The target was methyl-accepting chemotaxis protein 4 from Candidatus Accumulibacter.

Target sequence: MYYLRKMALFLISQLLFMGLAFAQTHGTAAEAKALAEKAVAYVKSAGADKAFEEFSNRDPKWVDKDLYVFAVKTDGIVLAHGGNKALVGKSLIDMKDANGKLFIKEMSDLAKAKGNGWVDYLFTNPQTKKTEPKSSFVIAIPGSDGFLGVGIYK

Starting minibinder: DYEELIEEIRETIRENPDDAQRLLPLLDKVGDIDDEDARDEIVEIIADAIREARRDGRRDAARQYIIVLKILVPEDAAEEVLREIDR

This is the structural model for those sequences.
């Protein structure tokens, strides 16, 4: 009885480990949208300075799998970036993806016109260092001249 | 060290001369460099990419590398590099 219980617990532990090994390594669109909505609410409740610092420093609340939060002013100045902190304080308004899309300008225009939505573009994946298709859910930050987003790599 | 990163930057530009965005993940690693000669070498590599793109008539690529330069260094340093390129 004792050894059968120990073997069962060991086998259950191995099955749980195998299940974790098969877990998705990429965030889903639903997860990205939910994280973006949570991030906007946090900017309101905790204040921009604290929220943006946490986004850029990859606080565990703001990262999951390959998801991260970025925030940008409507003029293209990066306020926070969980994928690449070197971008903070720099303007990306004129940066084009490999297809020639001004993706930050498109996000800014969408946030101003509709408040939120999805933008498709090409962006370098910080994990693979390759240019990959990306789709970001962007949301205007209420009471500010900026937006934030969370993207998924396809 | 820095020699592997510098070579990766050179190879990225050589293999994808019109896609300056590919350098962005490498610039995050550059921010950790405390060796000014290594940083100056990387700045000169970006400056050479700008010169080559302009010489070849690839104005959009040159503009994109200028954005990379402005991420890499403060605005006044970037303007000094760009003035030297224009000489």
């Amino acid at each position: 009885m004792y050894y059968l219980r120990k073997m069962a617990l060991f086998l259950i532990s191995q099955l749980l480990f195998m299940g974790l090994a098969f877990a998705q390594t990429h965030g889903t669109a639903a997860e990205a949208k939910a994280l973006a909505e949570k991030a906007v609410a946090y900017v309101k409740s905790a204040g921009a300075d604290k929220a943006f610092e946490e986004f850029s420093n990859r606080d565990p609340k703001w990262v999951d799998k390959d998801l991260y939060v970025f925030a940008v002013k409507t003029d293209g100045i990066v306020l926070a970036h969980g994928g690449n902190k070197a971008l903070v304080g720099k303007s990306l308004i004129d940066m084009k993806d490999a297809n020639g899309k001004l993706f930050i300008k498109e996000m800014s225009d969408l946030a101003k016109a509709k408040g939120n939505g999805w933008v498709d573009y090409l962006f370098t994946n910080p994990q693979t260092k390759k240019t990959e298709p990306k789709s970001s859910f962007v949301i205007a930050i209420p009471g500010s001249d900026g937006f934030l987003g969370v993207g998924i790599y396809k | 060290d820095y020699e592997e990163l510098i070579e990766e930057i050179r190879e990225t530009i050589r293999e994808n001369p019109d896609d300056a965005q590919r350098l962005l993940p490498l610039l995050d690693k550059v921010g950790d460099i405390d060796d000014e000669d290594a940083r100056d070498e990387i700045v000169e590599i970006i400056a050479d990419a700008i010169r080559e793109a302009r010489r070849d008539g690839r104005r959009d690529a040159a503009r994109q590398y200028i954005i990379v330069l402005k991420i890499l260094v403060p605005e006044d340093a970037a303007e000094e590099v760009l003035r030297e390129i224009d000489r």

All structures and binding outcomes here were computed, and none was measured experimentally.

## Mutant 1: L26Y

For the L26Y mutant, predicted affinity held about steady. In binder helix 2, L26 only grazed target K129, whereas tyrosine packed against it. The closer contact brought no clear benefit, so the starting design remained the reference.

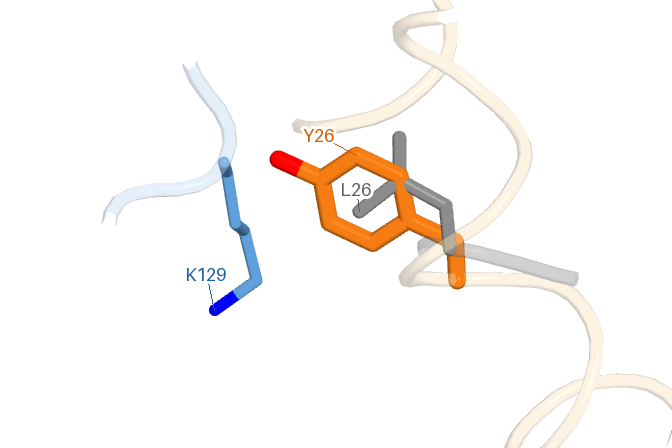
L26Y beside target K129, with the old side chain gray, the new one orange and the target residue blue. Each close-up shows one of several predicted models, with close polar atoms joined by dashes; the discussion ignores those that don't recur across predictions.

## Mutant 2: D19N, Q21M, I66V

Together, D19N, Q21M and I66V were expected to weaken binding and were dropped. Binder loop residue 19 kept its hydrogen bond to target T131, and helix 4 residue 66 had no lasting contact. In helix 2, methionine traded Q21's hydrogen bonds to the target backbone at L122 and T124 for wider packing against target M95, D97, F103 and F123. Losing those bonds may have mattered, though Q21M was not isolated.

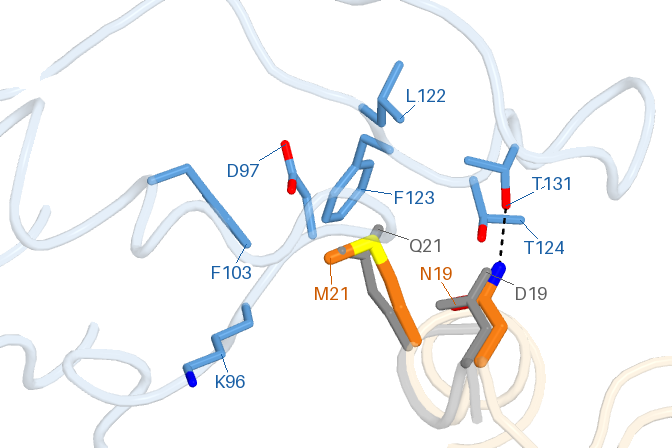
Q21M and D19N among target D97, F103, L122, F123, T124 and T131.

## Mutant 3: Y2D, I13V, D28E, R63F

Y2D, I13V, D28E and R63F made modelled binding weaker, leaving the reference unchanged. Binder E28 in helix 2 reached target K85, while F63 in helix 4 removed a positive charge near target K96 and rested against target D94. These contacts did not explain the decline. The helix 1 mutations, Y2D and I13V, lay outside the interface and might have disturbed the fold.

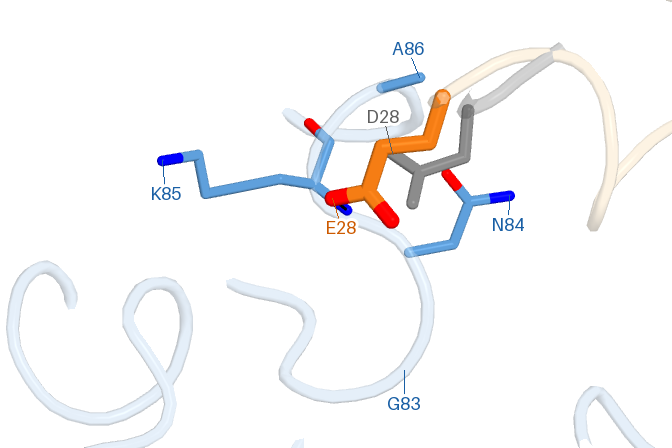
D28E near target G83, N84, K85 and A86.

## Mutant 4: D19Y, K29Y, Q64T, I67F

With D19Y, K29Y, Q64T and I67F, predicted affinity declined sharply, and the set was discarded. The mutant could not be placed reliably on the target. In the reference, helix 4 residue Q64 hydrogen-bonded to the target backbone at D94 and K96, and I67 lay against target D94 and M95. Shortening one and enlarging the other could have spoiled that fit, although either tyrosine might also have contributed.

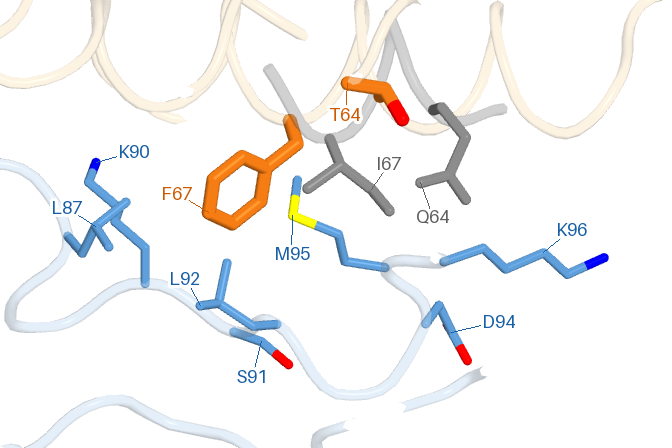
I67F and Q64T laid onto the reference pose, near target D94, M95 and K96.

## Mutant 5: D28E

D28E alone was expected to leave binding much as it was and was not kept. The longer binder side chain still packed against target N84 and added a hydrogen bond to the backbone of target K85. An exposed hydrogen bond competes with water, which may explain the lack of gain. The result also suggested that mutant 3 had suffered from its other mutations.

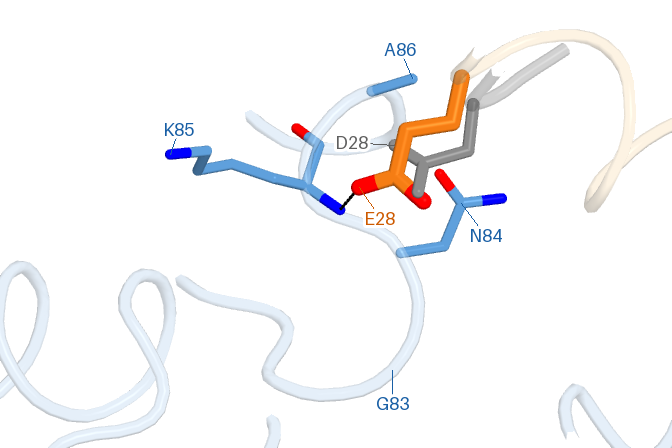
D28E beside target N84 and K85.

## Mutant 6: D1S, L26Y, R63H

D1S, L26Y and R63H made computed binding stronger, and this mutant became the reference. Binder residue 1 stayed outside the interface, Y26 again met target K129, and binder Q21 lost its bond to the backbone of target L122. H63 packed against target D94, replacing an arginine close to target K96. Since histidine is mostly neutral, reduced repulsion was a plausible cause. However, R63H was not isolated, and removing that charge had not rescued mutant 3.

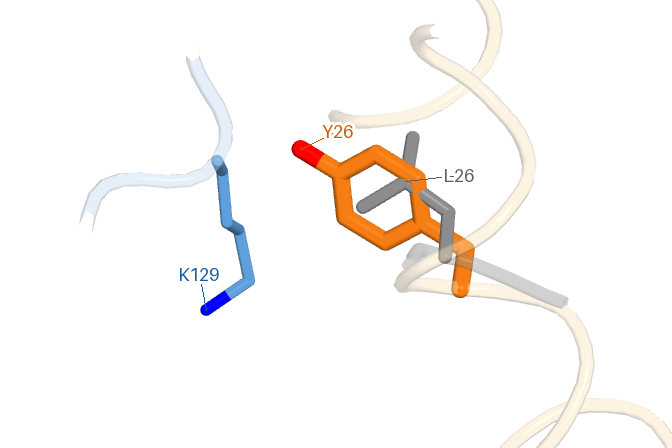
L26Y next to target K129.

## Mutant 7: R22Y, K29S, K70W, I71E

For the R22Y, K29S, K70W and I71E mutant, predicted affinity fell steeply, and the reference stood. No dependable bound arrangement emerged. In helix 4, binder K70 had hydrogen-bonded through its backbone to target K90, and I71 had packed against target L87 and K90. A carboxylate beside that leucine was a likely liability, but its effect could not be separated from the tryptophan or the helix 2 mutations.

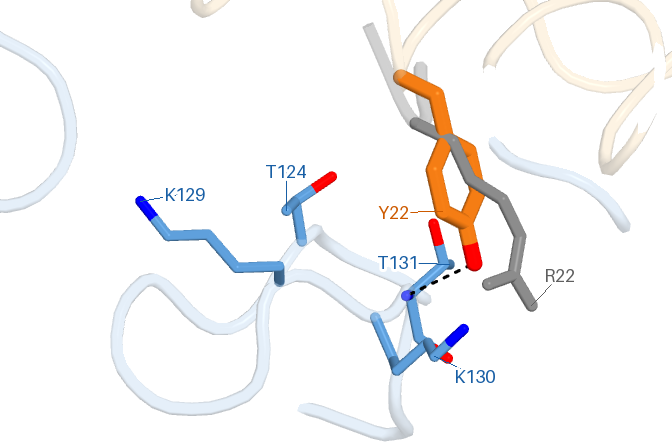
R22Y with target T124, K129, K130 and T131.

## Mutant 8: D60Y

D60Y was expected to weaken binding greatly and was rejected. Binder D60 in helix 4 had formed a salt bridge with target K96. Tyrosine instead packed along target K96, D97 and A98 and hydrogen-bonded to the backbone there. Meanwhile, binder Q64 lost contact with target D94 and M95, and binder K70 lost its bond to target K90. The new contacts apparently could not repay the loss of the charge pair and the disturbance along the helix.

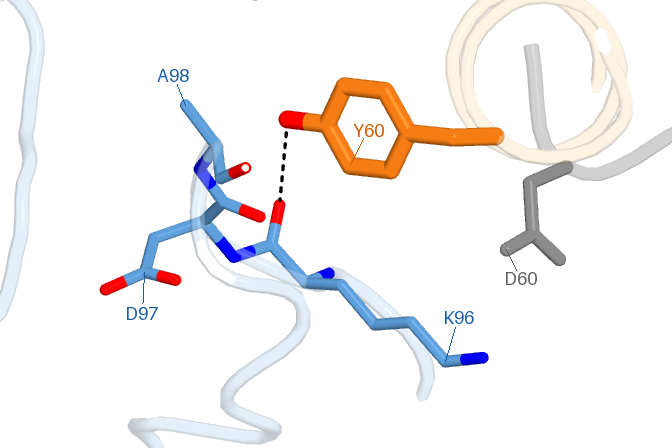
D60Y alongside target K96, D97 and A98.

## Mutant 9: L24K, Y26F, I67V

L24K, Y26F and I67V made modelled binding much weaker and were not retained. The mutant's placement was too uncertain to assign contacts. Binder L24 in helix 2 had rested on target M95 and F123, a hydrophobic patch poorly suited to a charged lysine. That was the leading suspect, though trimming binder I67 could also have loosened packing around the same methionine.

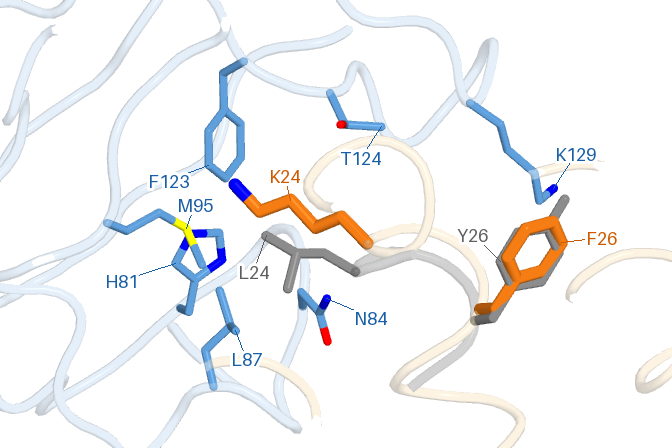
L24K and Y26F laid onto the reference pose, near target N84, M95, F123 and K129.

## Mutant 10: L24Q

For L24Q, predicted affinity dropped heavily, so leucine stayed. Glutamine kept contact with target F123 but lost the packing on target M95 and the bond from its own backbone to target N84. Binder D19 and Q21 also lost their hydrogen bonds to target T131 and T124, respectively. This single mutation suggested that a hydrophobic residue at 24 held the neighboring polar contacts in place.

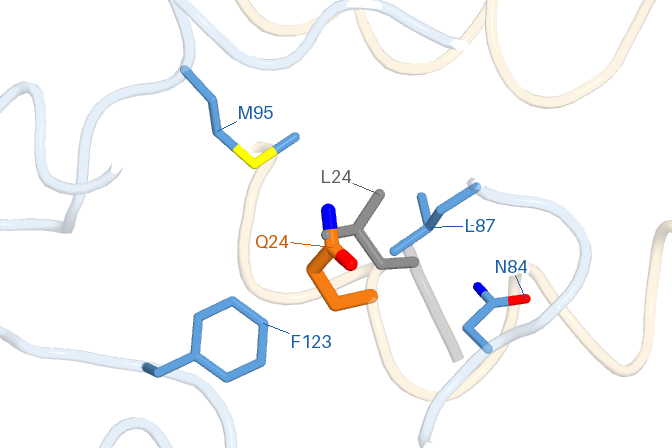
L24Q among target N84, L87, M95 and F123.

## Mutant 11: L24F

L24F was expected to leave binding roughly unchanged and was not adopted. Phenylalanine packed against target L87, M95 and F123 but lacked the backbone bond to target N84, while binder Q21 and R22 gained contacts. Set beside the glutamine and lysine mutants, this suggested that the patch needed a nonpolar side chain and tolerated extra bulk without rewarding it.

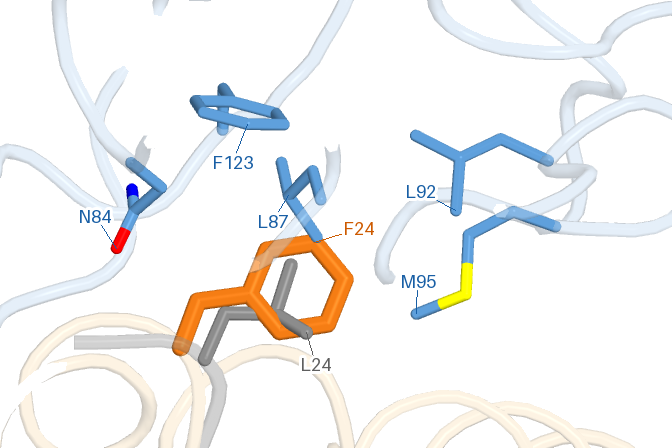
L24F with target N84, L87, L92, M95 and F123.

## Mutant 12: Y26E

Y26E made no appreciable difference to computed binding, and the reference kept tyrosine. Glutamate gave up the packing against target K129 and formed no stable salt bridge, despite its opposite charge. Binder D28 and V73 picked up contacts with target N84 and K90, respectively. As in mutant 1, position 26 appeared to contribute little.

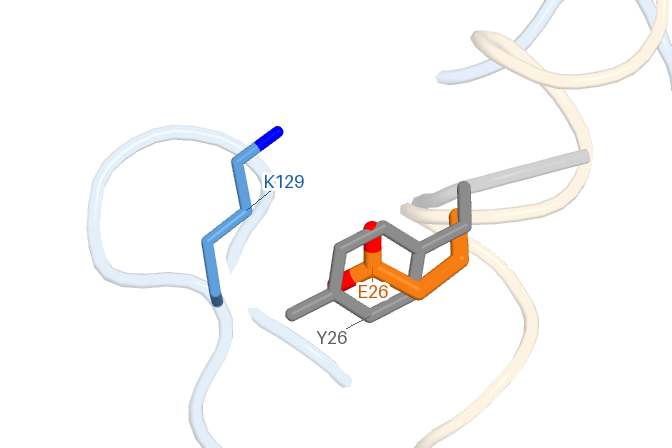
Y26E and target K129.

## Mutant 13: L24F, L27M, Q64K

With L24F, L27M and Q64K, predicted affinity declined severely, and the set was abandoned. No trustworthy pose was obtained. L24F had been tolerated alone, and binder L27 in helix 2 had only brushed target A86. Suspicion therefore fell on Q64K, which replaced a backbone-binding amide with a positive charge beside target K96, though no mutant tested it alone.

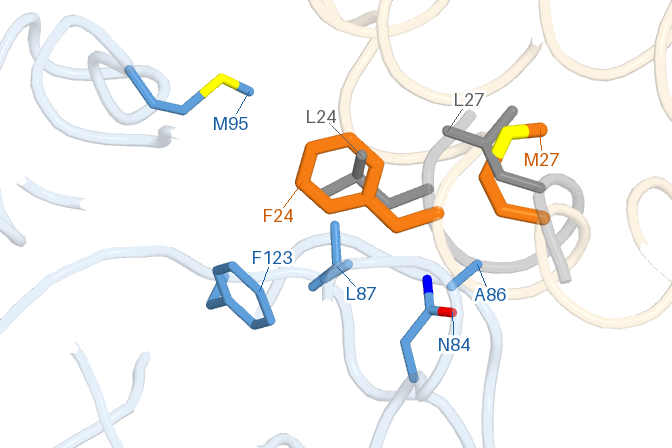
L24F and L27M near target A86, L87, M95 and F123.

## Mutant 14: D19N

D19N was expected to improve binding and was carried into the new reference. Asparagine preserved the binder loop's hydrogen bond to target T131, and binder R22 gained one to the backbone of target K129. Removing the negative charge may have freed that nearby arginine or made the loop cheaper to bury. In hindsight, mutant 2's decline more probably came from Q21M or I66V, although its background differed.

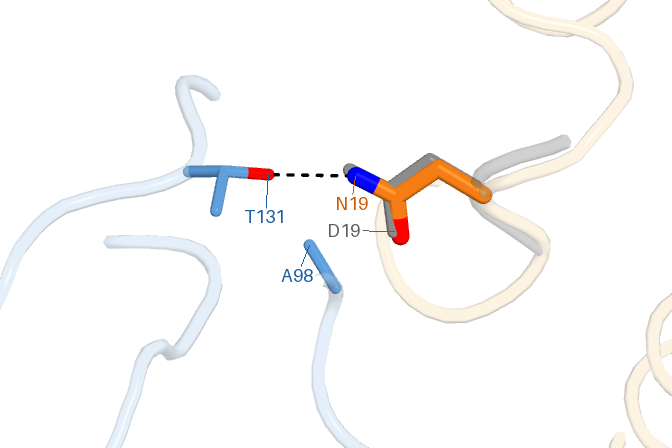
D19N beside target A98 and T131.

## Mutant 15: R39L

R39L made modelled binding weaker, so arginine was retained. Neither side chain at this helix 3 position made persistent contact with the target. Elsewhere, binder L27 gained packing on target A86 and L87, while binder H63 and I71 lost theirs on target D94 and L87, respectively. An indirect shift of the helices was possible, but the contacts gave no firm explanation.

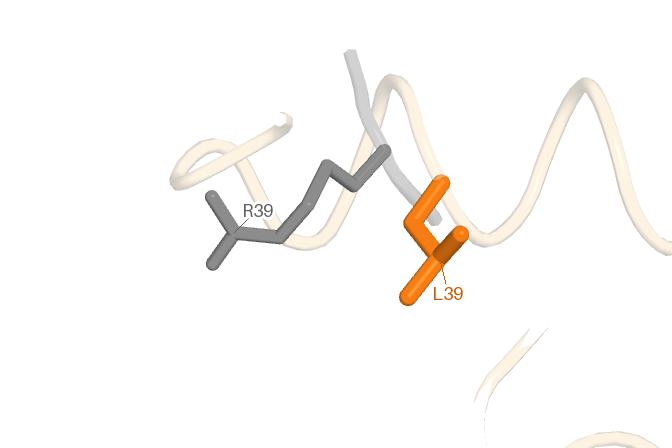
R39L, with no target residue close enough to be drawn.

## Mutant 16: D28E, K29E, D32E, D34E

For the D28E, K29E, D32E and D34E mutant, predicted affinity improved, making it the reference. Binder residue 28 exchanged a hydrogen bond to the backbone of target A86 for packing against target K85, and binder R22 gained contact with target K130. The other mutated residues, in helix 2 and the following loop, had no sustained target contacts. D28E alone had been neutral earlier. Longer-range attraction between E29 and the target's lysines, or glutamate's greater helix preference over aspartate, might have helped, but neither was isolated.

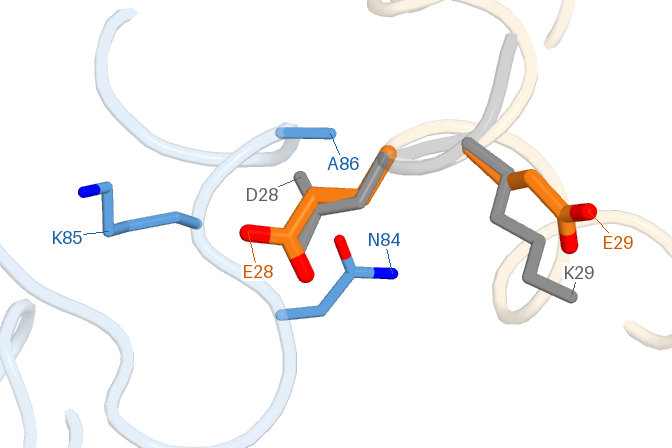
D28E and K29E near target N84, K85 and A86.

## The resulting design

Mutant 16 was the best overall, with predicted binding far stronger than at the start. It carried D1S, D19N, L26Y, D28E, K29E, D32E, D34E and R63H, and its interface was modelled with confidence.

Final sequence: SYEELIEEIRETIRENPDNAQRLLPYLEEVGEIEDEDARDEIVEIIADAIREARRDGRRDAAHQYIIVLKILVPEDAAEEVLREIDR

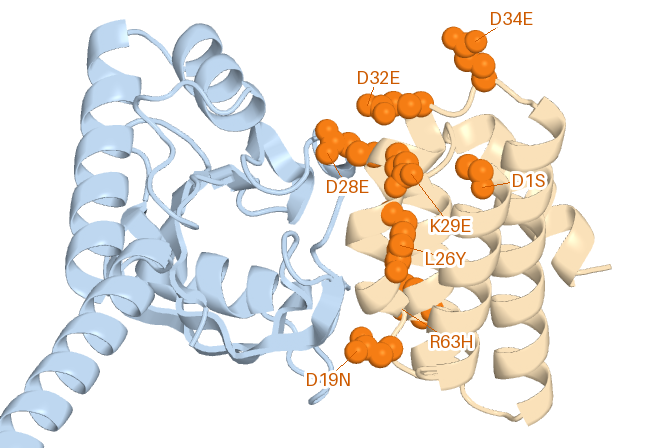
The whole final complex, with the target pale blue, the binder pale orange and side chains that differ from the start as orange spheres.

## What the predictions favored

The predictions favored nonpolar packing around target M95 and F123, flanked by hydrogen bonds. Binder position 24 needed a hydrophobic side chain, with leucine and phenylalanine about equal. Nearby, neutral N19 was preferred to aspartate opposite target T131, while binder Q21 and R22 bonded to target T124 and the backbone of target K129, respectively. Binder positions 26 and 28 were permissive.

On helix 4, the favored arrangement paired acidic D60 with target K96 and the Q64 amide with the target backbone at D94 and K96. Aliphatic I67 and I71 covered target M95 and L87, respectively. Support was firmest for binder positions 19, 24 and 60, since 21, 22, 64, 67 and 71 changed only in combinations.

Less positive charge at binder positions 29 and 63 accompanied predicted gains against this lysine-rich site, but did not guarantee them. The predictions argued against a polar residue at 24, an aromatic replacement for D60 and leucine in place of R39 outside the interface, and more tentatively against disturbing Q21 or Q64 or putting a charge at 71. Extra contacts alone were a poor guide to predicted binding, especially when they displaced an existing salt bridge or backbone hydrogen bond.